Engineer: The target is a rubrerythrin diiron-binding domain-containing protein from an Acidobacteriota bacterium, possibly just one domain of it: MQILTVLSAIESIETSVAKLYEWFSDNFTADREASGFFFRLAMQERSHATMVAFSKGLVRRSPNDFSAIDFDMALVDDLLQTVTDFRTQNPQPSLVQALDFSMAIESHAAEGIHRTTVIQSNPDVSKMINSLAKADHEHFKLLKDYADKVRRRTKIADGMASAS

The starting minibinder has 70 residues: MKYTPEEQKALDKAREIFDEGFREGLPLKEIAYRIFRYALRVPEPTGSFVFVQALKEIKSPEFYEERRRQ

Here is the predicted structure of the unmutated complex.
């Protein structure tokens, strides 16, 4: 499989996830914290898509400098379809639904595409891909921490309503 | 609107890389590649944000007019 095909798949993932996070940000405008949280993630995903798009230009200049990559592209198609289906099936998601779904997306098997990429002749593209993989791990941690915070608030509010 | 101190520092460095390449007469693609390589050494999310901002700036007519006055 050619590196350009893999980079195009990564760019598609980053763009799709950016659009999902922008959509969540737009859905939570009444909750500044939630809207801002997803907006910041969306901007990071968009910046990553731009870096991938730029790196495709570098690869086109020297296409023979890269190793063939073996990855199940059906996993990419599944991730992209899963994002589309979620939006269709959940037009007004709760914050907990959005956080839980985002964690599922950030840990999806298609994210393994970063780890299977082997770039022997251009260390800058390899370094870029490694940075994206680290960012996905950090995004999962941020999502998990925020989801835990939201759930704690809900338990406190429910407890106070029950006592009154 | 406002950049954090670390974002401003990295963006200032990207602008230095541009000015250096511009003085050398490098094509914009080569200057953008030098900025890309620098951005990869800057921790995320700052690195990718600075790269995107620097690309916007080097494509801006306003940016070139400022350089021509020197």
């Amino acid at each position: 499989m050619q590196i350009l095909t893999v980079l195009s798949a990564i760019e598609s993932i980053e763009t799709s996830v950016a659009k999902l996070y922008e959509w969540f940000s737009d859905n939570f405008t009444a909750d500044r914290e939630a809207s801002g949280f997803f907006f910041r993630l969306a901007m990071q995903e968009r910046s990553h898509a731009t870096m991938v798009a730029f790196s495709k230009g570098l690869v086109r200049r020297s296409p023979n400098d890269f190793s063939a990559i073996d990855f199940d592209m059906a996993l990419v198609d599944d991730l992209l379809q899963t994002v589309t289906d979620f939006r269709t099936q959940n037009p007004q998601p709760s914050l907990v639904q959005a956080l839980d779904f985002s964690m599922a997306i950030e840990s999806h098997a298609a994210e393994g595409i970063h780890r299977t990429t082997v770039i022997q002749s251009n260390p800058d593209v390899s370094k870029m891909i490694n940075s994206l993989a680290k960012a996905d791990h950090e995004h999962f941690k941020l999502l998990k921490d925020y989801a835990d915070k939201v759930r704690r608030r809900t338990k406190i509010a429910d407890g106070m309503a029950s006592a009154s | 609107m406002k950049y954090t101190p670390e974002e401003q520092k990295a963006l200032d460095k990207a602008r230095e890389i541009f000015d250096e390449g511009f003085r050398e007469g490098l094509p914009l693609k080569e200057i953008a590649y030098r900025i890309f390589r620098y951005a990869l050494r800057v921790p995320e999310p700052t690195g990718s944000f600075v790269f995107v901002q620097a690309l916007k700036e080097i494509k801006s007519p306003e940016f070139y007019e400022e350089r021509r006055r020197q």

Where do they meet?

Analyst: The binder's second and third helices and their connecting loop lie against a mostly helical target surface. There, nonpolar M51, F54, L58 and M128 are bordered by polar residues such as S47, R61, D124 and K127. Nothing is measured in a lab: structures and outcomes alike are computer predictions.

Engineer: The starting design is our template, the best so far. Binder R37, in helix 2, forms a salt bridge with target D124. Does R37E send predicted binding up, down or leave it flat?

Analyst: Down. Glutamate puts a negative charge beside D124, probably turning attraction into repulsion. The template keeps R37.

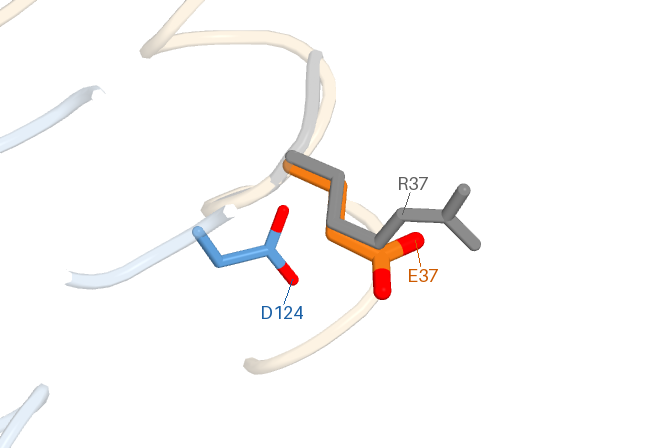
R37E beside target D124, with the old side chain gray, the new one orange and target residues blue. Dashes in these pictures mark polar contacts in a single prediction; the text follows the consensus of the predictions, so the two can differ.

Engineer: In binder helix 3, F51 rests on target M51 and F54, while L55 grazes target T50. With F51L and L55V together, would predicted binding suffer?

Analyst: Yes, badly, and no reliable bound arrangement emerges. Losing the aromatic ring is a plausible cause, but this trial cannot separate the two substitutions.

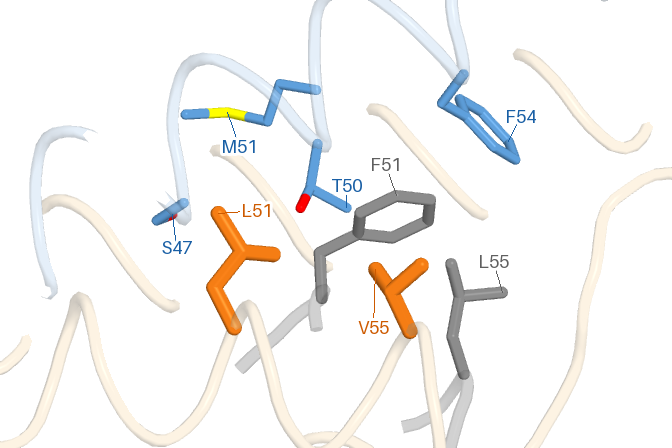
F51L and L55V with target S47, T50, M51 and F54.

Engineer: Binder L40, in helix 2, lies against target D124, K127 and M128. Does L40Y strengthen the modelled hold?

Analyst: No, it gets far weaker, and the binder's placement becomes uncertain. Tyrosine may be too bulky and polar for the space leucine fills.

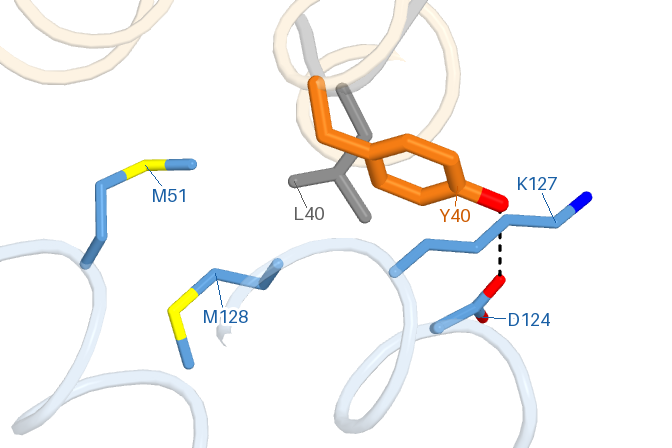
L40Y with target M51, D124, K127 and M128.

Engineer: Back to binder L55 and its slight touch on target T50. Is L55K expected to make a better binder?

Analyst: No, it's about the same, so L55 stays. Lysine brushes target F54, and binder F51 picks up T50. Binder E30 loses its salt bridge to target R61, and binder E44 its hydrogen bond to target H48. Position 55 seems peripheral enough to accept a charge.

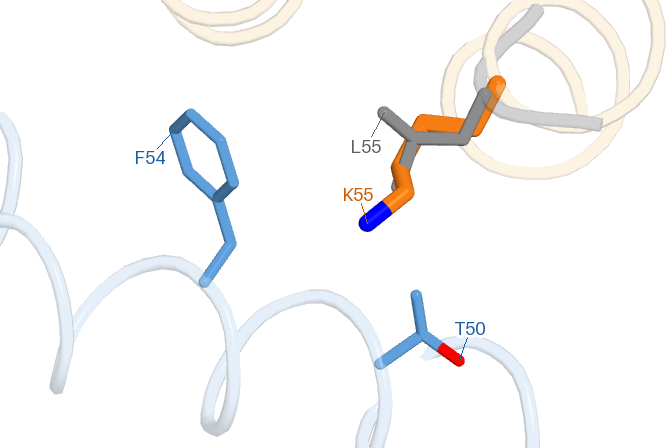
L55K with target T50 and F54.

Engineer: Would swapping the template for L40Q, replacing that leucine against target D124, K127 and M128, improve our predicted hit?

Analyst: No, it's a large setback. Glutamine keeps all three neighbors and even hydrogen-bonds to the M128 backbone. Partly burying a polar amide probably costs more than that bond repays.

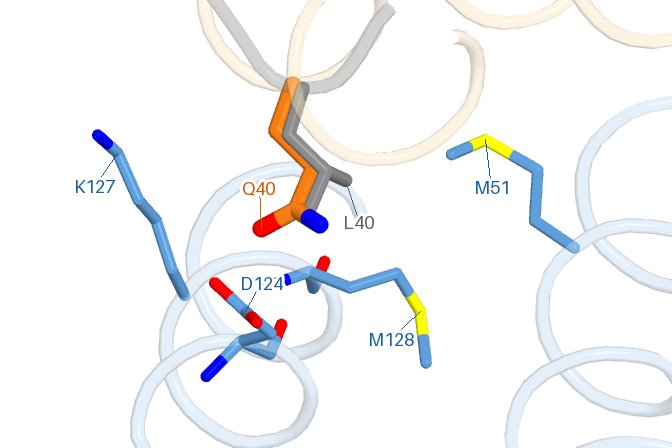
L40Q with target M51, D124, K127 and M128.

Engineer: Binder V52, in helix 3, sits on target S47 and T50. Say we make V52Y: gain, loss or no real change in computed binding?

Analyst: Gain, and this becomes the template. Tyrosine keeps both contacts and reaches target M43 and R46. Binder F51 adds T50, while binder E44 loses its hydrogen bond to H48. The wider coverage may help in this particular design.

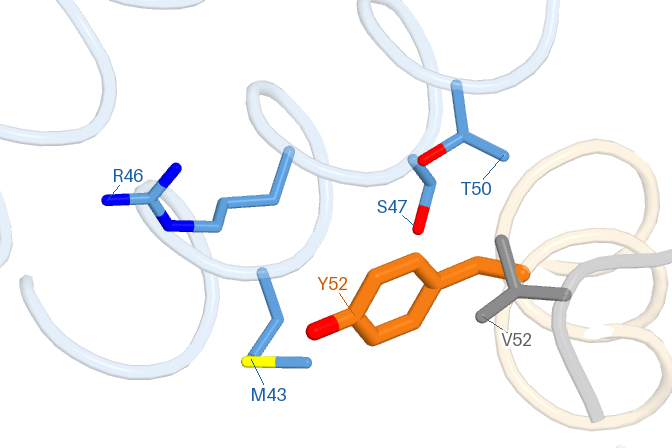
V52Y with target M43, R46, S47 and T50.

Engineer: In binder helix 2, A32 touches target F54, and F36 is surrounded by target M51, F54, L58, D124 and M128. With A32L and F36L, is predicted binding up, down or flat?

Analyst: Sharply down, with no dependable complex to inspect. Crowding at 32 or a gap at 36 could each explain it.

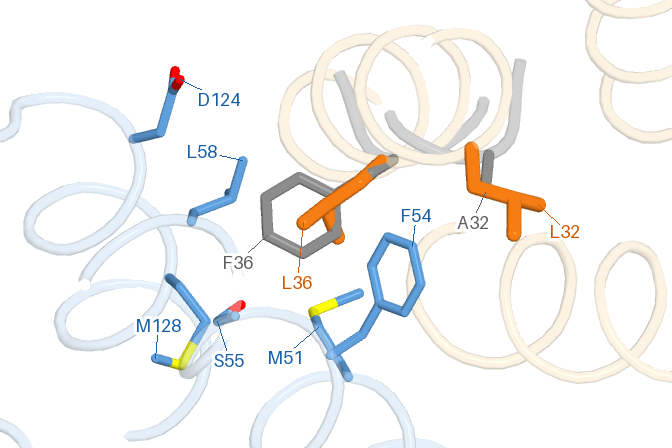
F36L and A32L with target M51, F54, S55, L58, D124 and M128.

Engineer: If F36L alone replaced the ring in that same cluster, would modelled binding suffer?

Analyst: Yes, severely, again without a settled position on the target. F36L is thus enough to cause such a drop, leaving the effect of A32L unknown. Leucine is hydrophobic too, but probably cannot span the hollow as a broad, flat ring does.

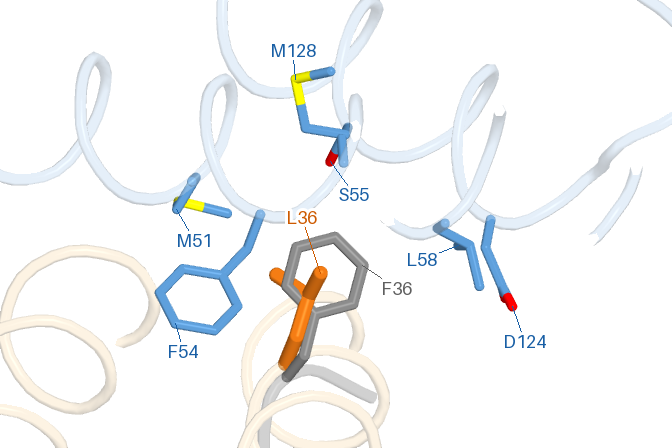
F36L with target M51, F54, S55, L58, D124 and M128.

Engineer: Binder E44, in the loop, only skims target H48, S131 and E138. Binder Q53, in helix 3, has no lasting target contact. Do E44T and Q53M strengthen the predicted grip?

Analyst: No, it weakens. Threonine skims just S131 and E138, methionine finds no steady partner, and binder S48 loses its packing against target S47. These small shifts don't clearly explain the decline or implicate either substitution.

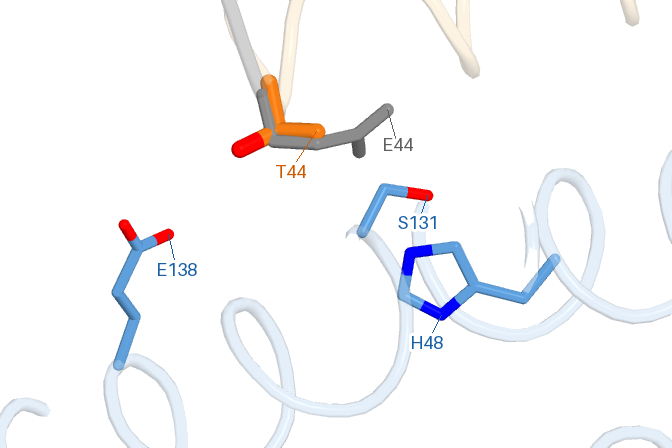
E44T with target H48, S131 and E138.

Engineer: Binder R41, in helix 2, also lacks a steady partner. Are R41K and E44F, at that lightly touching loop position, expected to make a better binder?

Analyst: Yes, and both enter the template. F44 settles against target M51, S131 and L132, while K41 just brushes K127. Binder S48 gains a hydrogen bond to target S47, and binder Y52 lets go of M43. The ring plausibly extends the nonpolar interface, though the credit belongs to the pair.

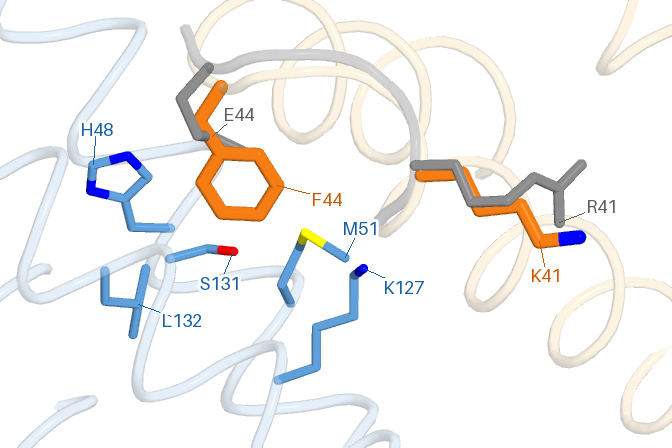
E44F and R41K with target H48, M51, K127, S131 and L132.

Engineer: Binder Y52 now rests on target S47 and T50. Would trading the template for Y52S improve the predicted hit?

Analyst: No, it's a lateral move, and Y52 stays. Serine reaches the same two residues. In this template the large ring appears dispensable, despite its earlier advantage over valine.

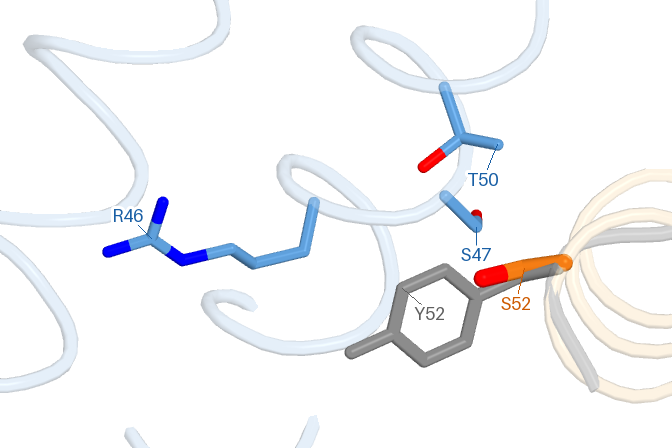
Y52S with target R46, S47 and T50.

Engineer: Binder K29, in helix 2, makes only glancing contact with target F54. With K29F, do we expect a gain, a loss or no real change?

Analyst: A gain, giving a new template. Phenylalanine lies across target F54, G57, L58 and R61, and binder L40 gains a backbone hydrogen bond with K127. Glycine's missing side chain likely leaves room for the ring to cover the nonpolar surface around it.

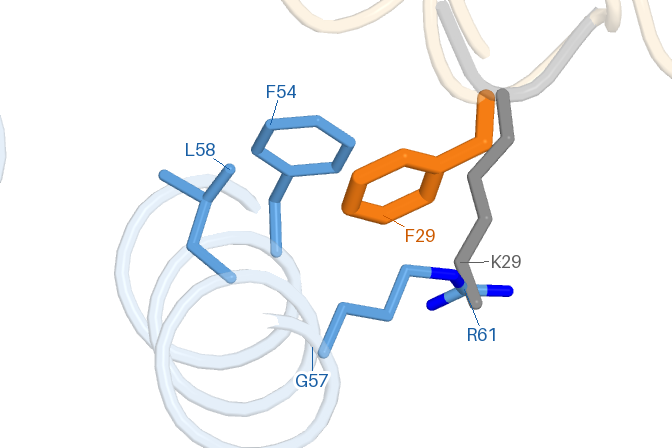
K29F with target F54, G57, L58 and R61.

Engineer: In binder helix 2, A32 sits against target F54, and A39 grazes target M51. With A32G and A39V, is computed binding up, down or flat?

Analyst: Far down. G32 hardly reaches F54, and V39 still only grazes M51. Binder F44 loses target H48 and M51, and the L40 backbone bond to K127 goes, although binder S48 gains one with S47. Glycine could loosen the helix, or branched valine could disturb the nearby loop.

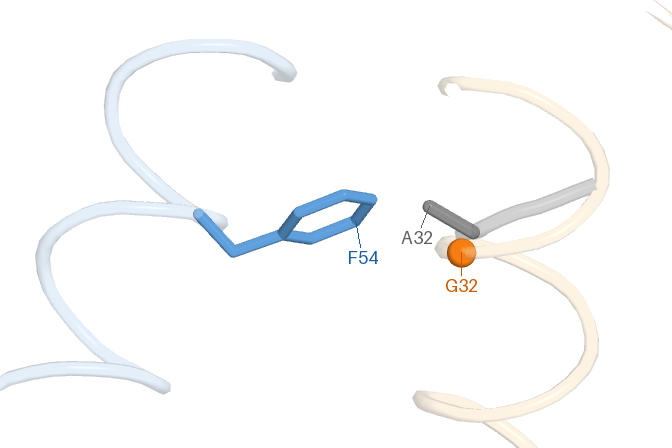
A32G with target F54.

Engineer: Now pair A32G, again beside target F54, with Y52A, where the binder's tyrosine covers target R46, S47 and T50. Would predicted binding suffer?

Analyst: No, it holds roughly steady, and the template stands. G32 again has little contact, while A52 keeps S47 and T50. Binder F49 picks up target Q44, and the L40 backbone bond disappears. Since glycine is tolerated here, suspicion for the previous drop falls on A39V, alone or in combination.

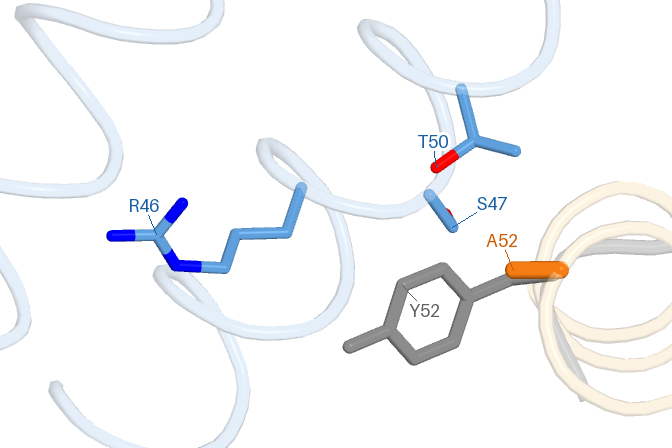
Y52A with target R46, S47 and T50.

Engineer: Binder F49, in helix 3, just brushes target S47. Does F49I strengthen the modelled hold?

Analyst: No, it stays about where it was, so F49 remains. Isoleucine skims target R40, Q44 and S47. Binder E7 gains a salt bridge with target R40, and binder F44 touches L132, without evident benefit. This looks like a forgiving edge position.

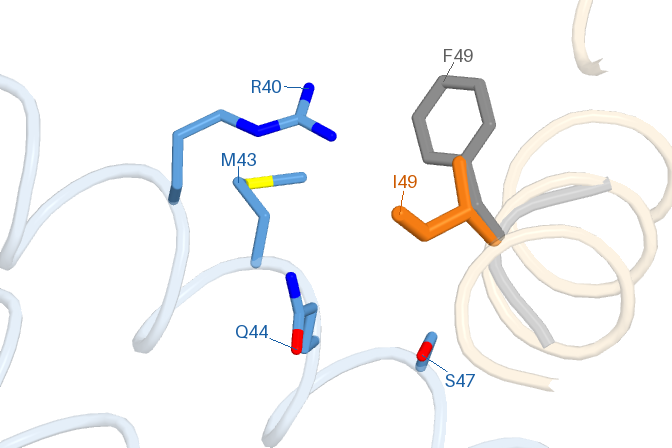
F49I with target R40, M43, Q44 and S47.

Engineer: Binder F51 currently lies on target T50, M51 and F54. Does F51Q make a better binder, by prediction?

Analyst: No, a far worse one, with no trustworthy docked arrangement. A polar amide is probably a poor substitute for a ring against methionine and phenylalanine.

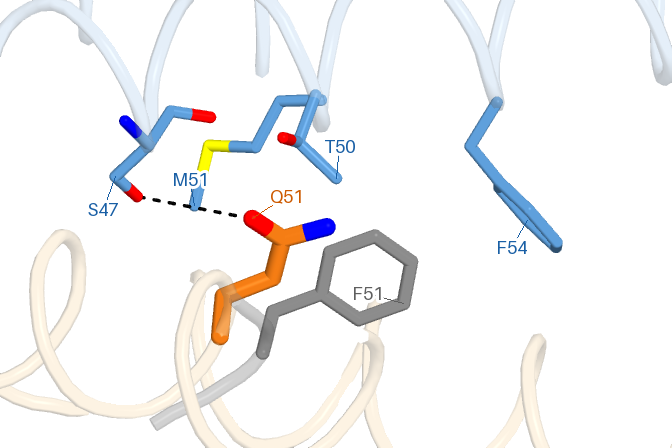
F51Q with target S47, T50, M51 and F54.

Engineer: Binder F36 still nestles among target M51, F54, L58, D124 and M128. Would switching to F36T improve the predicted hit?

Analyst: No, it's a major setback, and where the binder sits is unclear. Threonine is smaller and more polar than leucine, which reinforces the inference that this hollow needs a large hydrophobic occupant.

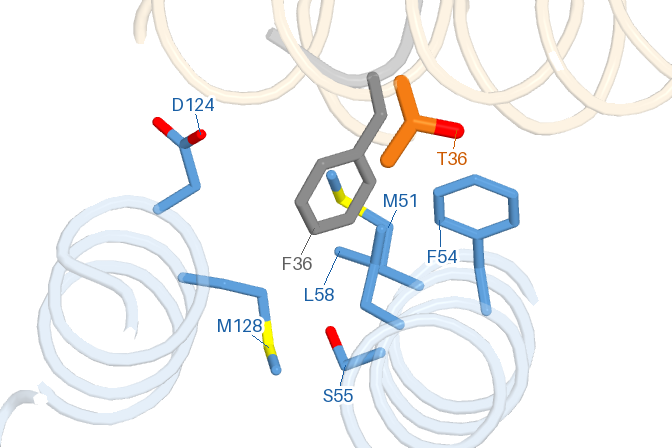
F36T laid onto the earlier design's pose, with target M51, F54, S55, L58, D124 and M128.

Engineer: Say we put F51M into the binder, replacing the ring on target T50, M51 and F54. Gain, loss or no real change in expected binding?

Analyst: A loss, though milder than with glutamine. Methionine keeps target M51 and F54 but misses T50. Binder F29 loses G57, Y52 loses T50, and L40 loses its backbone bond. A flexible nonpolar chain seems to replace the ring only partly.

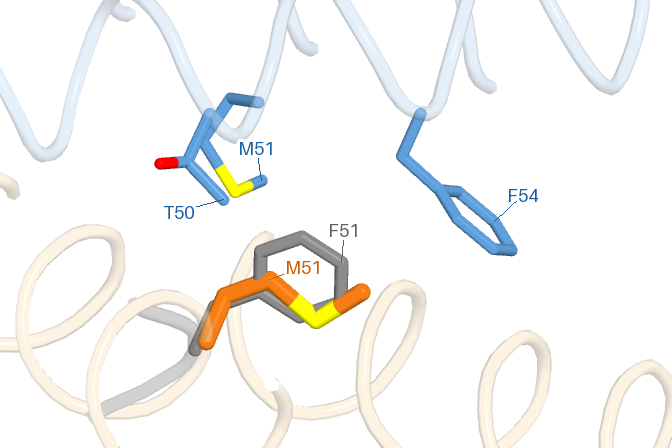
F51M with target T50, M51 and F54.

Engineer: Binder F44, in the loop, now contacts target H48, M51 and S131. With F44L, is predicted binding up, down or flat?

Analyst: Down. Leucine retains only S131, and the L40 backbone bond to K127 is lost. This single substitution suggests that the ring's reach toward H48 and M51 matters, so F44 stays.

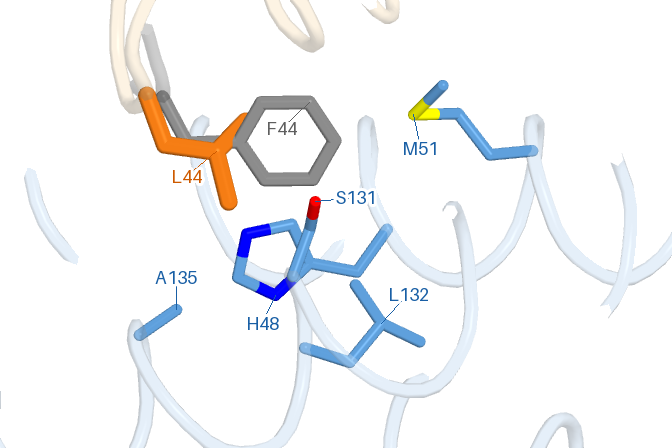
F44L with target H48, M51, S131, L132 and A135.

Engineer: Which design comes out best overall?

Analyst: The template carrying K29F, R41K, E44F and V52Y, predicted to bind far better than the start, with a confidently modelled interface: MKYTPEEQKALDKAREIFDEGFREGLPLFEIAYRIFRYALKVPFPTGSFVFYQALKEIKSPEFYEERRRQ

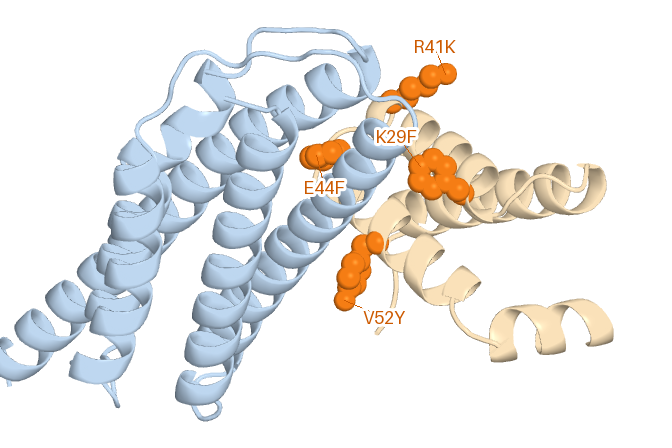
The final complex, with the target pale blue, the binder pale orange and side chains that differ from the start as orange spheres.

Engineer: So what does this target want from a binder?

Analyst: The predictions favor a hydrophobic center: phenylalanine at binder positions 36 and 51 and leucine at 40, together covering target M51, F54, L58 and M128. They favor further rings at either end, F29 over target G57 and L58, and F44 against target H48, M51 and S131.

Beside target D124, arginine at binder 37 is preferred to glutamate. Binder Y33 hydrogen-bonds to target N122 and D124, and S48 to S47, though neither position is varied. Binder positions 49, 52 and 55 look more permissive, with 52 accepting tyrosine, serine or alanine in the later templates.

The predictions argue against shrinking the rings at 36, 44 and 51, placing glutamine or tyrosine at 40, bringing negative charge near target D124 and, less certainly, enlarging binder A39.